# Side-chain swaps in a minibinder against a phage replisome organizer

The target was the phage replisome organizer protein from Lactococcus lactis.

Target sequence: MRGDKRREEERREDKKREEETENLFDNYFQIFSEFTKGIKPQPRIDAMHEFAELSPEQRSEAITGAKNYILWYQNSGNDIKFSKNAAVFLKDMIFIDYQEIPEEQSGYDPELGF

Starting binder sequence: QPLYPGFSLEELKKISKIYAKRNAKKLEERLGKGKFEKIKDKIDKYFKDYLKELEEAYKKGKPFNIFKNLKEMYKKALQ

In silico complex, binder last:
């Protein structure tokens, strides 16, 4: 009786944890898929595997990093087709460098002095 | 299509305010307080116009370059 209640609680917690991870991944992946929609496909299966190997803290950092990377990239003027994809972004731990709102990069303007 | 995926309009407005503050500080340091005070009201007015343009672009899914448009706003204030 005591072991049966513990087993059921552990199954509920495991299922909840799995659903939370899947929800976080869907959020992460949607950021990249919307960014490149109509330009290039995103490797969902590869990205899902990389995301699942992250710690819970790194999964949160990946979402923050993705948002800031895309903010940076869209304002850079670079061609979207050359952006990092969702799987490479995780595999190479690129999100570590994108935890802060990016610095301005529209180029130096001599009229403004910045 | 979202303008900046993963960001809400309110988040984009907050980000714009952060950059506007950084740009204003840099411009004040370059111009000096006296010259900066002369254009401060124009900067405030043009920033309100900037935010309206951002909101419209967000709603219509149109391109909007936050960095470039903030710089253009300050260039207008210097004219």
């Amino acid at each position: 009786m005591r072991g049966d209640k513990r087993r059921e609680e552990e199954r509920r917690e495991d299922k909840k944890r799995e659903e939370e991870t899947e929800n976080l991944f869907d959020n992460y992946f949607q950021i990249f898929s919307e960014f490149t929609k109509g330009i290039k496909p995103q490797p969902r299966i590869d990205a899902m595997h990389e995301f699942a190997e992250l710690s819970p803290e790194q999964r949160s950092e990946a979402i923050t990093g993705a948002k800031n990377y895309i903010l940076w990239y869209q304002n850079s003027g670079n061609d979207i087709k050359f952006s990092k994809n969702a799987a490479v972004f995780l595999k190479d731990m690129i999100f570590i460098d994108y935890q802060e709102i990016p610095e301005e990069q529209s180029g130096y303007d001599p009229e403004l002095g910045f | 299509q979202p303008l900046y995926p993963g960001f809400s309009l309110e988040e984009l407005k907050k980000i714009s305010k952060i950059y506007a503050k950084r740009n204003a500080k840099k411009l004040e340091e370059r111009l000096g307080k006296g010259k900066f005070e002369k254009i401060k009201d124009k900067i405030d007015k043009y920033f309100k116009d900037y935010l309206k343009e951002l909101e419209e672009a967000y709603k219509k899914g149109k391109p909007f370059n936050i960095f470039k448009n903030l710089k253009e706003m300050y260039k207008k204030a210097l004219q």

All structures and outcomes here were predicted by computer, and none was measured in a laboratory.

1. The first step made the swaps Y4F, I15Y and F67E in the starting binder, and predicted affinity decreased. The original Y4 had rested against target L71 and Q74, I15 against target L71 and I101, and F67 against target N75 and E104. The variant could not be placed reliably, though a glutamate beside the target's acidic E104 might have been repelled. The starting design remained the parent, the basis for the next step.

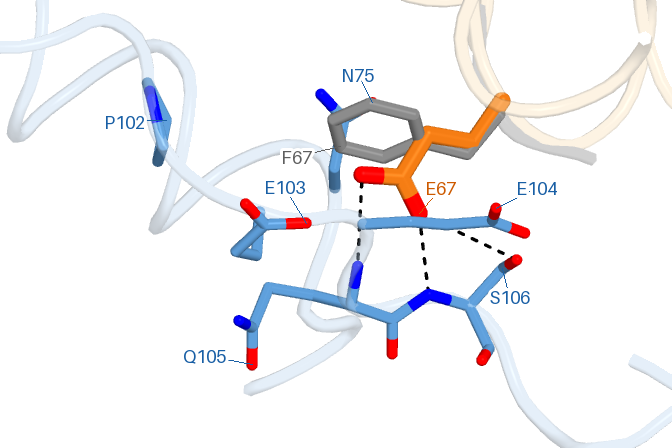
The F67E swap near target N75 and E104, with the old side chain in gray, the new one in orange and target residues in blue. Throughout, dashed lines are the polar contacts of just the one model drawn; the text goes by what most predictions agree on, which may be fewer bonds.

2. With N23S, R30V and F67M, the binder was predicted to bind better. In its first helix, S23 kept the contact with target F114, while V30 touched target G113 in place of arginine's hydrogen bonds to the E111 and L112 backbone. In the third helix, M67 stayed against target E104. Binder R22 and K26 gained salt bridges to that glutamate, which may explain the improvement, although no single swap could be credited. This design became the parent.

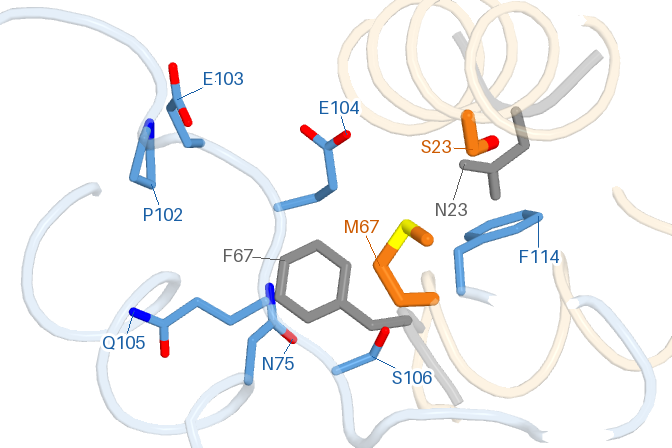
F67M and N23S, with target residues including N75, E104 and F114.

3. Predicted binding was essentially unchanged by D41S, K45E and L70I. These positions, in the binder's second and third helices, had no consistent target contact before or after, which probably made even the charge changes tolerable. The parent was kept.

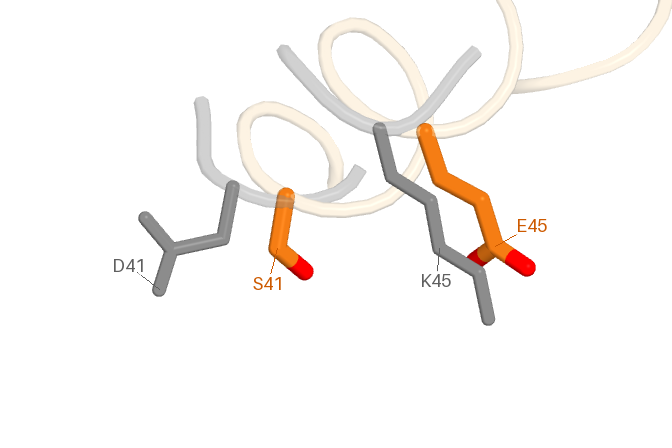
D41S and K45E, with no target residue near enough to draw.

4. Together, L3F, S23Y and V30M were predicted to be harmful. Binder F3 added contact with target Q74, Y23 reached target E104, and position 30 switched from target G113 to F114. Meanwhile, binder Y4 lost target Q74 and binder Y74 lost F114. The larger side chains may have made their contacts at the expense of existing ones.

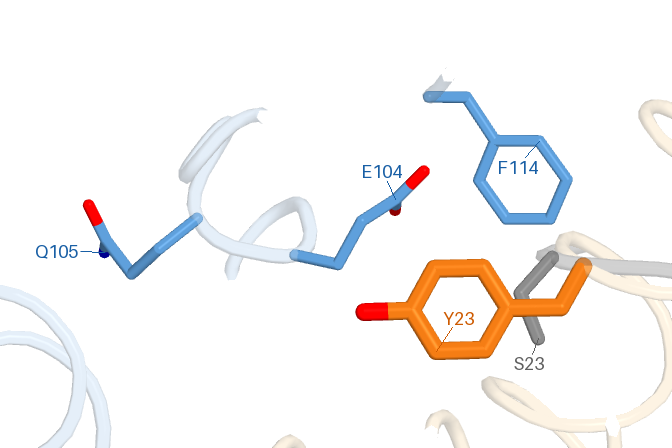
S23Y beside target E104, Q105 and F114.

5. Predicted affinity was lower after Q1H, L3S and K71Y. Binder position 1 lost only a marginal contact, and S3 kept the backbone hydrogen bond to target Q74. In the third helix, K71 had hydrogen-bonded to target S106 and the backbone of G107 and F114 while lying against L112 and F114. Tyrosine merely grazed target Y108. Lysine likely suits this loop because its charged tip donates hydrogen bonds while its carbon stem meets nonpolar groups.

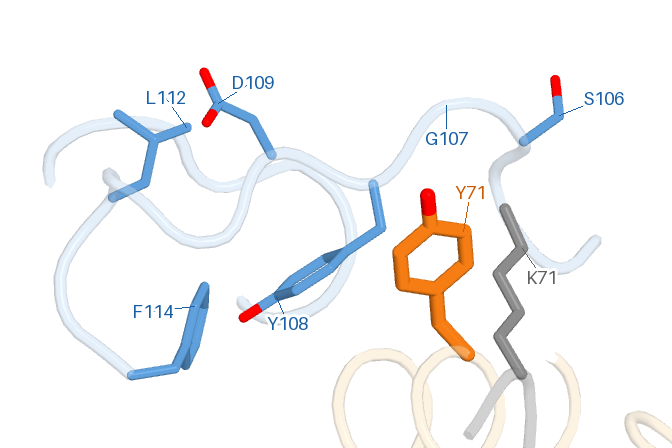
K71Y among target S106, G107, Y108, L112 and F114.

6. The swaps I15V, K26E and K71M made predicted binding much weaker. No dependable complex emerged, so the explanation rests on the parent's contacts. Valine shortened a side chain touching target L71 and I101, glutamate reversed a charge paired with target E104, and methionine lacked the tip that had bonded to the target loop.

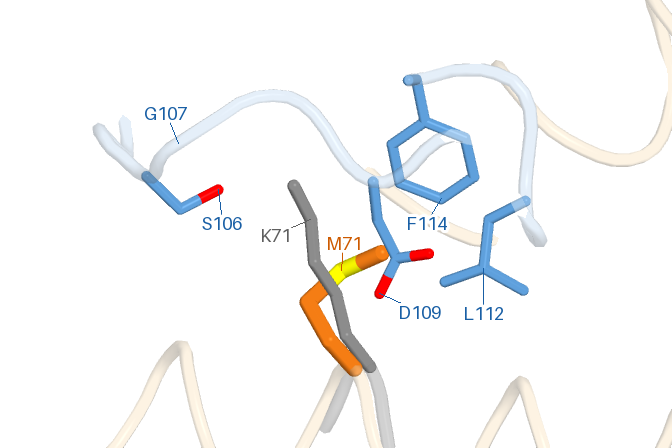
K71M laid onto the parent's pose, near target S106, G107, L112 and F114.

7. Next came F7D, K71I and K75F, and predicted affinity decreased sharply. The variant's placement was uncertain. In the parent, F7 in the binder's opening loop lay against target K67 and L71, and binder K75 formed a salt bridge with target D109. Exchanging the ring for a charge, and both lysines for nonpolar groups, probably mismatched both regions.

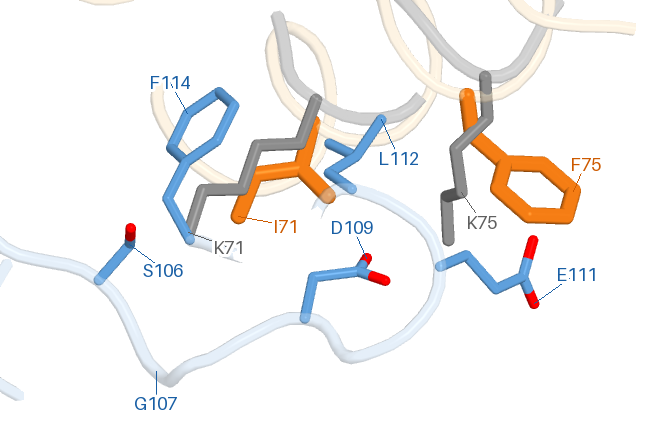
K71I and K75F overlaid on the parent's pose, with target S106, D109, E111, L112 and F114.

8. A variant carrying G6R, R22K and K26P was predicted to bind far worse, and its position on the target was unresolved. Binder G6 had made a backbone hydrogen bond to target K67, while R22 and K26 had paired with target E104. Lysine preserved the charge at position 22, but proline removed it at 26 and may have distorted the first helix.

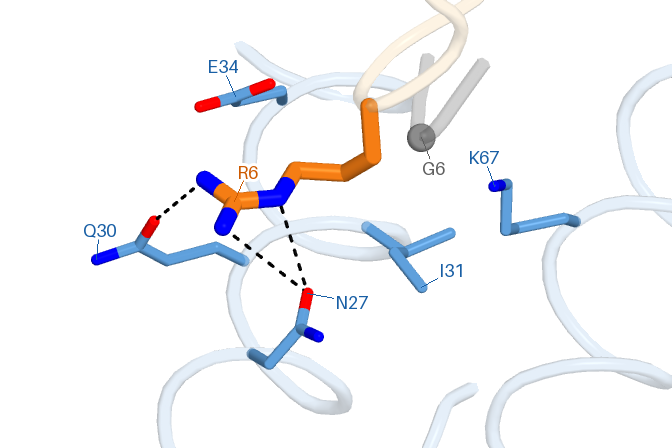
G6R with target N27, Q30, I31, E34 and K67.

9. Predicted affinity was much higher after P2N, Y46N and Y74F. Binder positions 2 and 46, in the opening loop and second helix, had no lasting target contact in either form. Without the hydroxyl, F74 kept target L112 but lost F114. Elsewhere, binder L3 settled against target Q74, Y19 reached target L71, and N65 hydrogen-bonded to the Q74 backbone. The binder may have shifted into a better fit, but the swapped residues' own contacts did not explain the gain. All three swaps passed into the new parent.

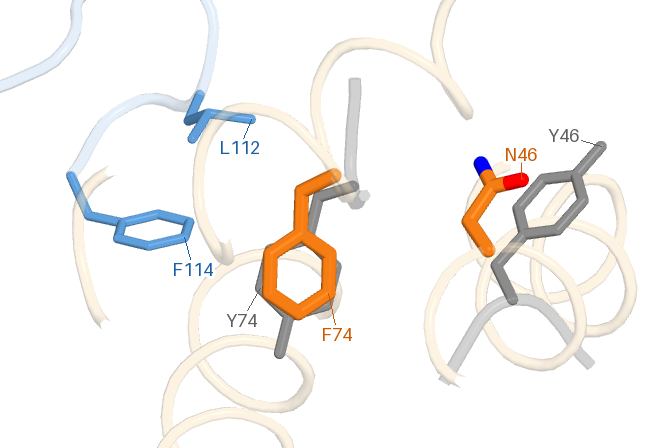
Y74F and Y46N, shown with target L112 and F114.

10. Combining F7E, L27T and I66F was predicted to be very harmful and gave no trustworthy binding geometry. Binder F7 had covered target K67 and L71, L27 had met target F114, and I66 had only brushed target L71 and N75. A charge at position 7 and a smaller, polar residue at 27 plausibly weakened both hydrophobic patches.

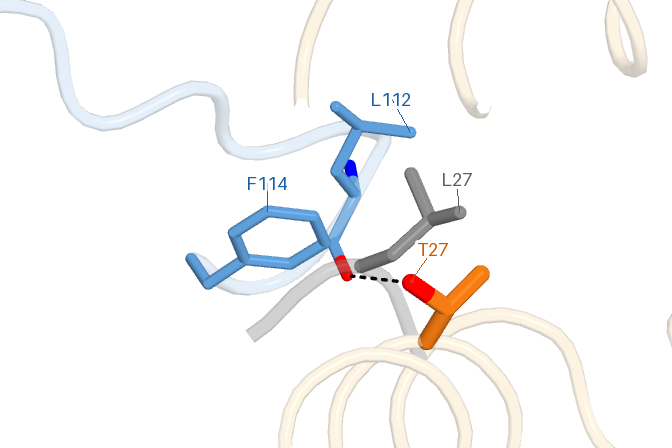
L27T near target L112 and F114.

11. With L3V, K26Y and K71M, predicted binding was far weaker. The new contacts could not be established. Valine could in principle keep position 3's backbone bond to target Q74. However, tyrosine could not replace binder K26's salt bridge to target E104, nor methionine the hydrogen bonds of binder K71, making these the likelier causes.

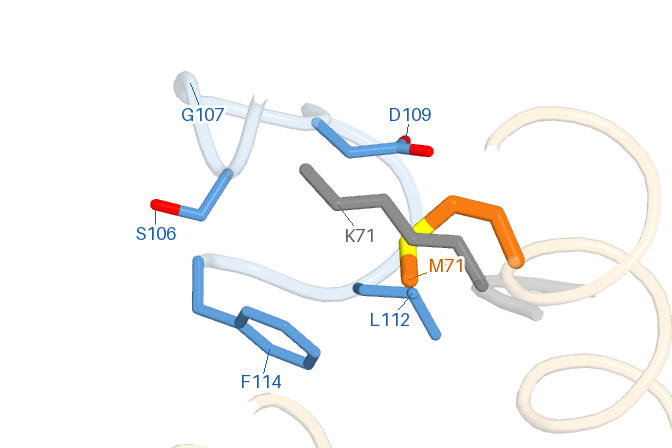
K71M alongside target S106, G107, D109, L112 and F114.

12. This step introduced Q1A, P5L and I66T, and predicted affinity was much lower. Binder Q1 and I66 had only skimmed the target, whereas P5 had nestled against target I31, E34 and F35. Proline's compact ring may both fit that helical surface and stiffen the binder loop, but there was no reliable model of the variant complex to check this against.

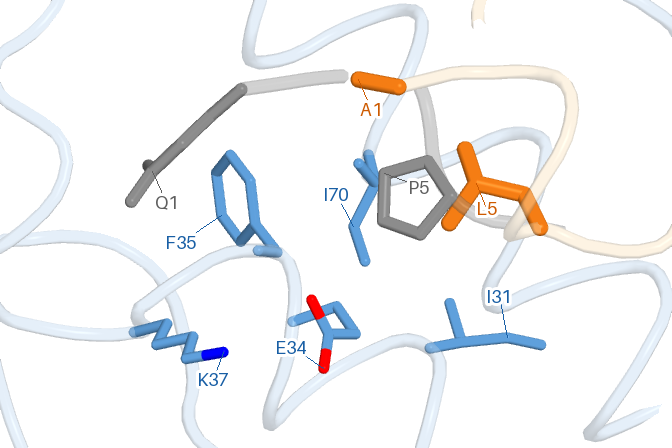
P5L and Q1A, with target I31, E34, F35, K37 and I70.

13. The binder was predicted to bind much worse with L3A, F7Q and K71N. Its A3 lost the backbone bond to target Q74, and Q7 kept target K67 but lost L71. Binder N71 still touched target L112 but made none of lysine's hydrogen bonds. Polarity alone seemed insufficient there, perhaps because asparagine is shorter and uncharged.

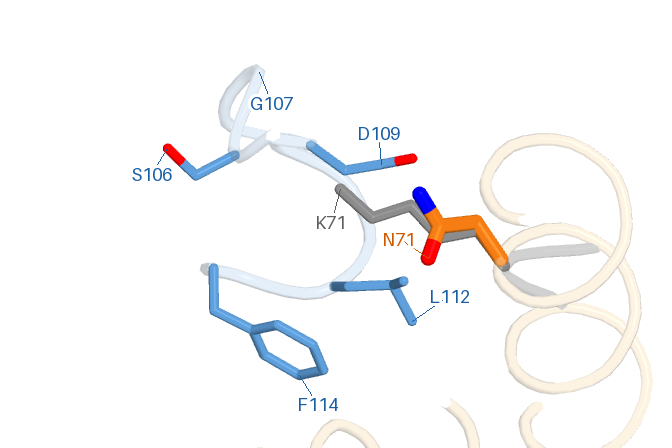
K71N near target S106, G107, L112 and F114.

14. After L3Q, G6R and K26R, predicted affinity decreased greatly. Binder Q3 and R26 preserved the earlier contacts. R6 kept its backbone bond, hydrogen-bonded to target N27 and Q30, and touched target I31, yet binder P5 lost I31 and F7 lost target L71. Glycine's lack of a side chain may be what let its neighbors sit close.

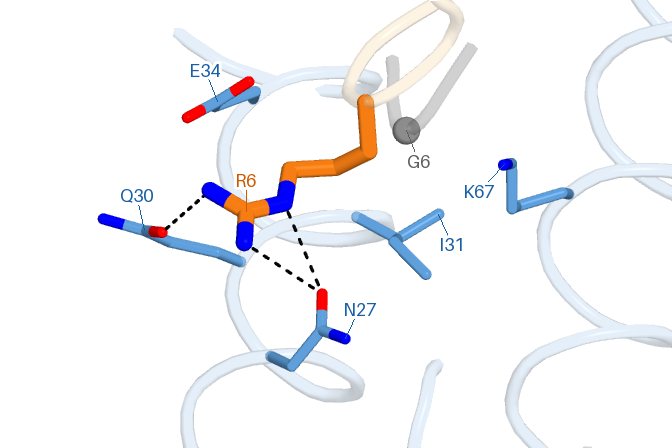
G6R beside target N27, Q30, I31 and K67.

15. Swapping in V30R, M67R and F74L gave weaker predicted binding. Binder R30 hydrogen-bonded to the target's L112 backbone, R67 bonded to target S106, and L74 still met L112. Those additions were apparently outweighed as binder Y19 lost target L71, K26 lost its salt bridge to target E104, and K71 no longer lay against target F114.

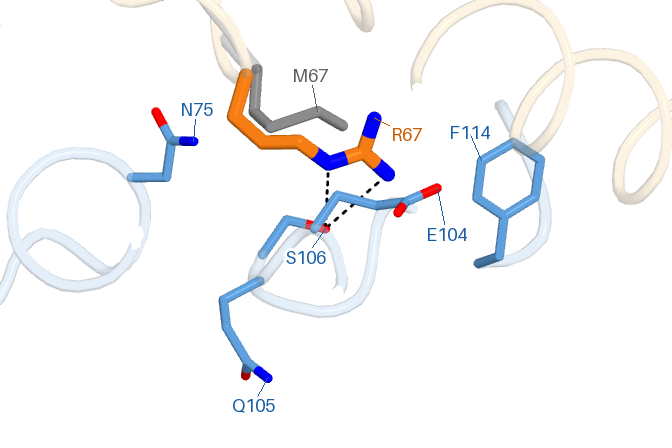
M67R with target N75, E104 and S106.

16. S23Y, L27W and K75H were together predicted to be strongly harmful. Binder Y23 and W27 both touched target F114, and W27 also reached L112. H75 made a hydrogen bond to target D109 in place of the salt bridge. Binder K71 lost its L112 contact and its bond to the F114 backbone, suggesting that the larger rings disturbed the target loop.

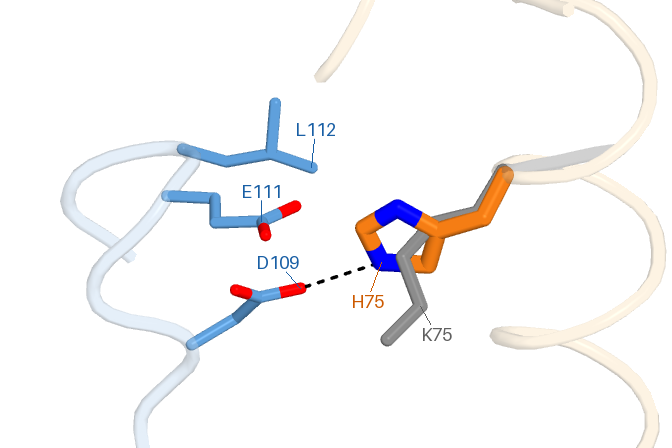
K75H next to target D109, E111 and L112.

The best design came from step 9 and was predicted to bind far better than the start. It carried N23S, R30V and F67M, followed by P2N, Y46N and Y74F.

Final sequence: QNLYPGFSLEELKKISKIYAKRSAKKLEEVLGKGKFEKIKDKIDKNFKDYLKELEEAYKKGKPFNIMKNLKEMFKKALQ

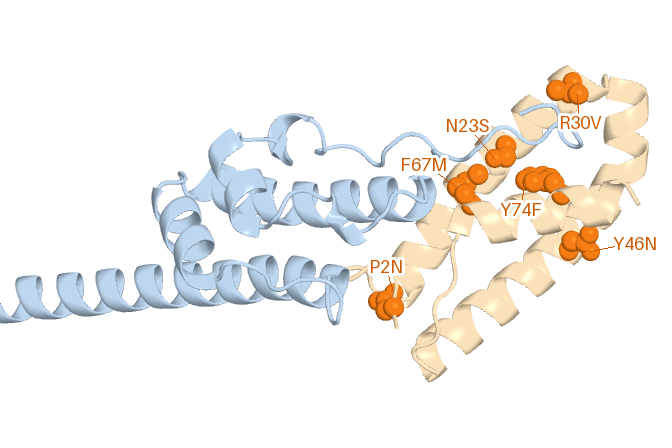
The final complex, with the target in pale blue, the binder in pale orange and side chains that differ from the start as orange spheres.

Because swaps always came in groups, the preference at any one position is an inference. Against the target's helices, the predictions favored a close-fitting, largely hydrophobic binder loop. It placed P5 against target I31 and F35, aromatic Y4 and F7 against target L71, and the backbones of L3 and a small G6 in hydrogen bonds with target Q74 and K67. Binder I15 and Y19 extended the nonpolar surface, and E11 paired with target K67.

Along the target's acidic tail, the predictions favored long, positive side chains: binder R22 and K26 for target E104, K75 for target D109, and especially K71 for the loop from target S106 to F114. Around target L112 to F114, they favored a small binder S23 and nonpolar L27, V30 and F74, with M67 nearby against target E104. They disfavored designs that replaced the interface lysines, made F7 polar, or added bulk at binder positions 5, 6, 23 or 30, even when new contacts appeared.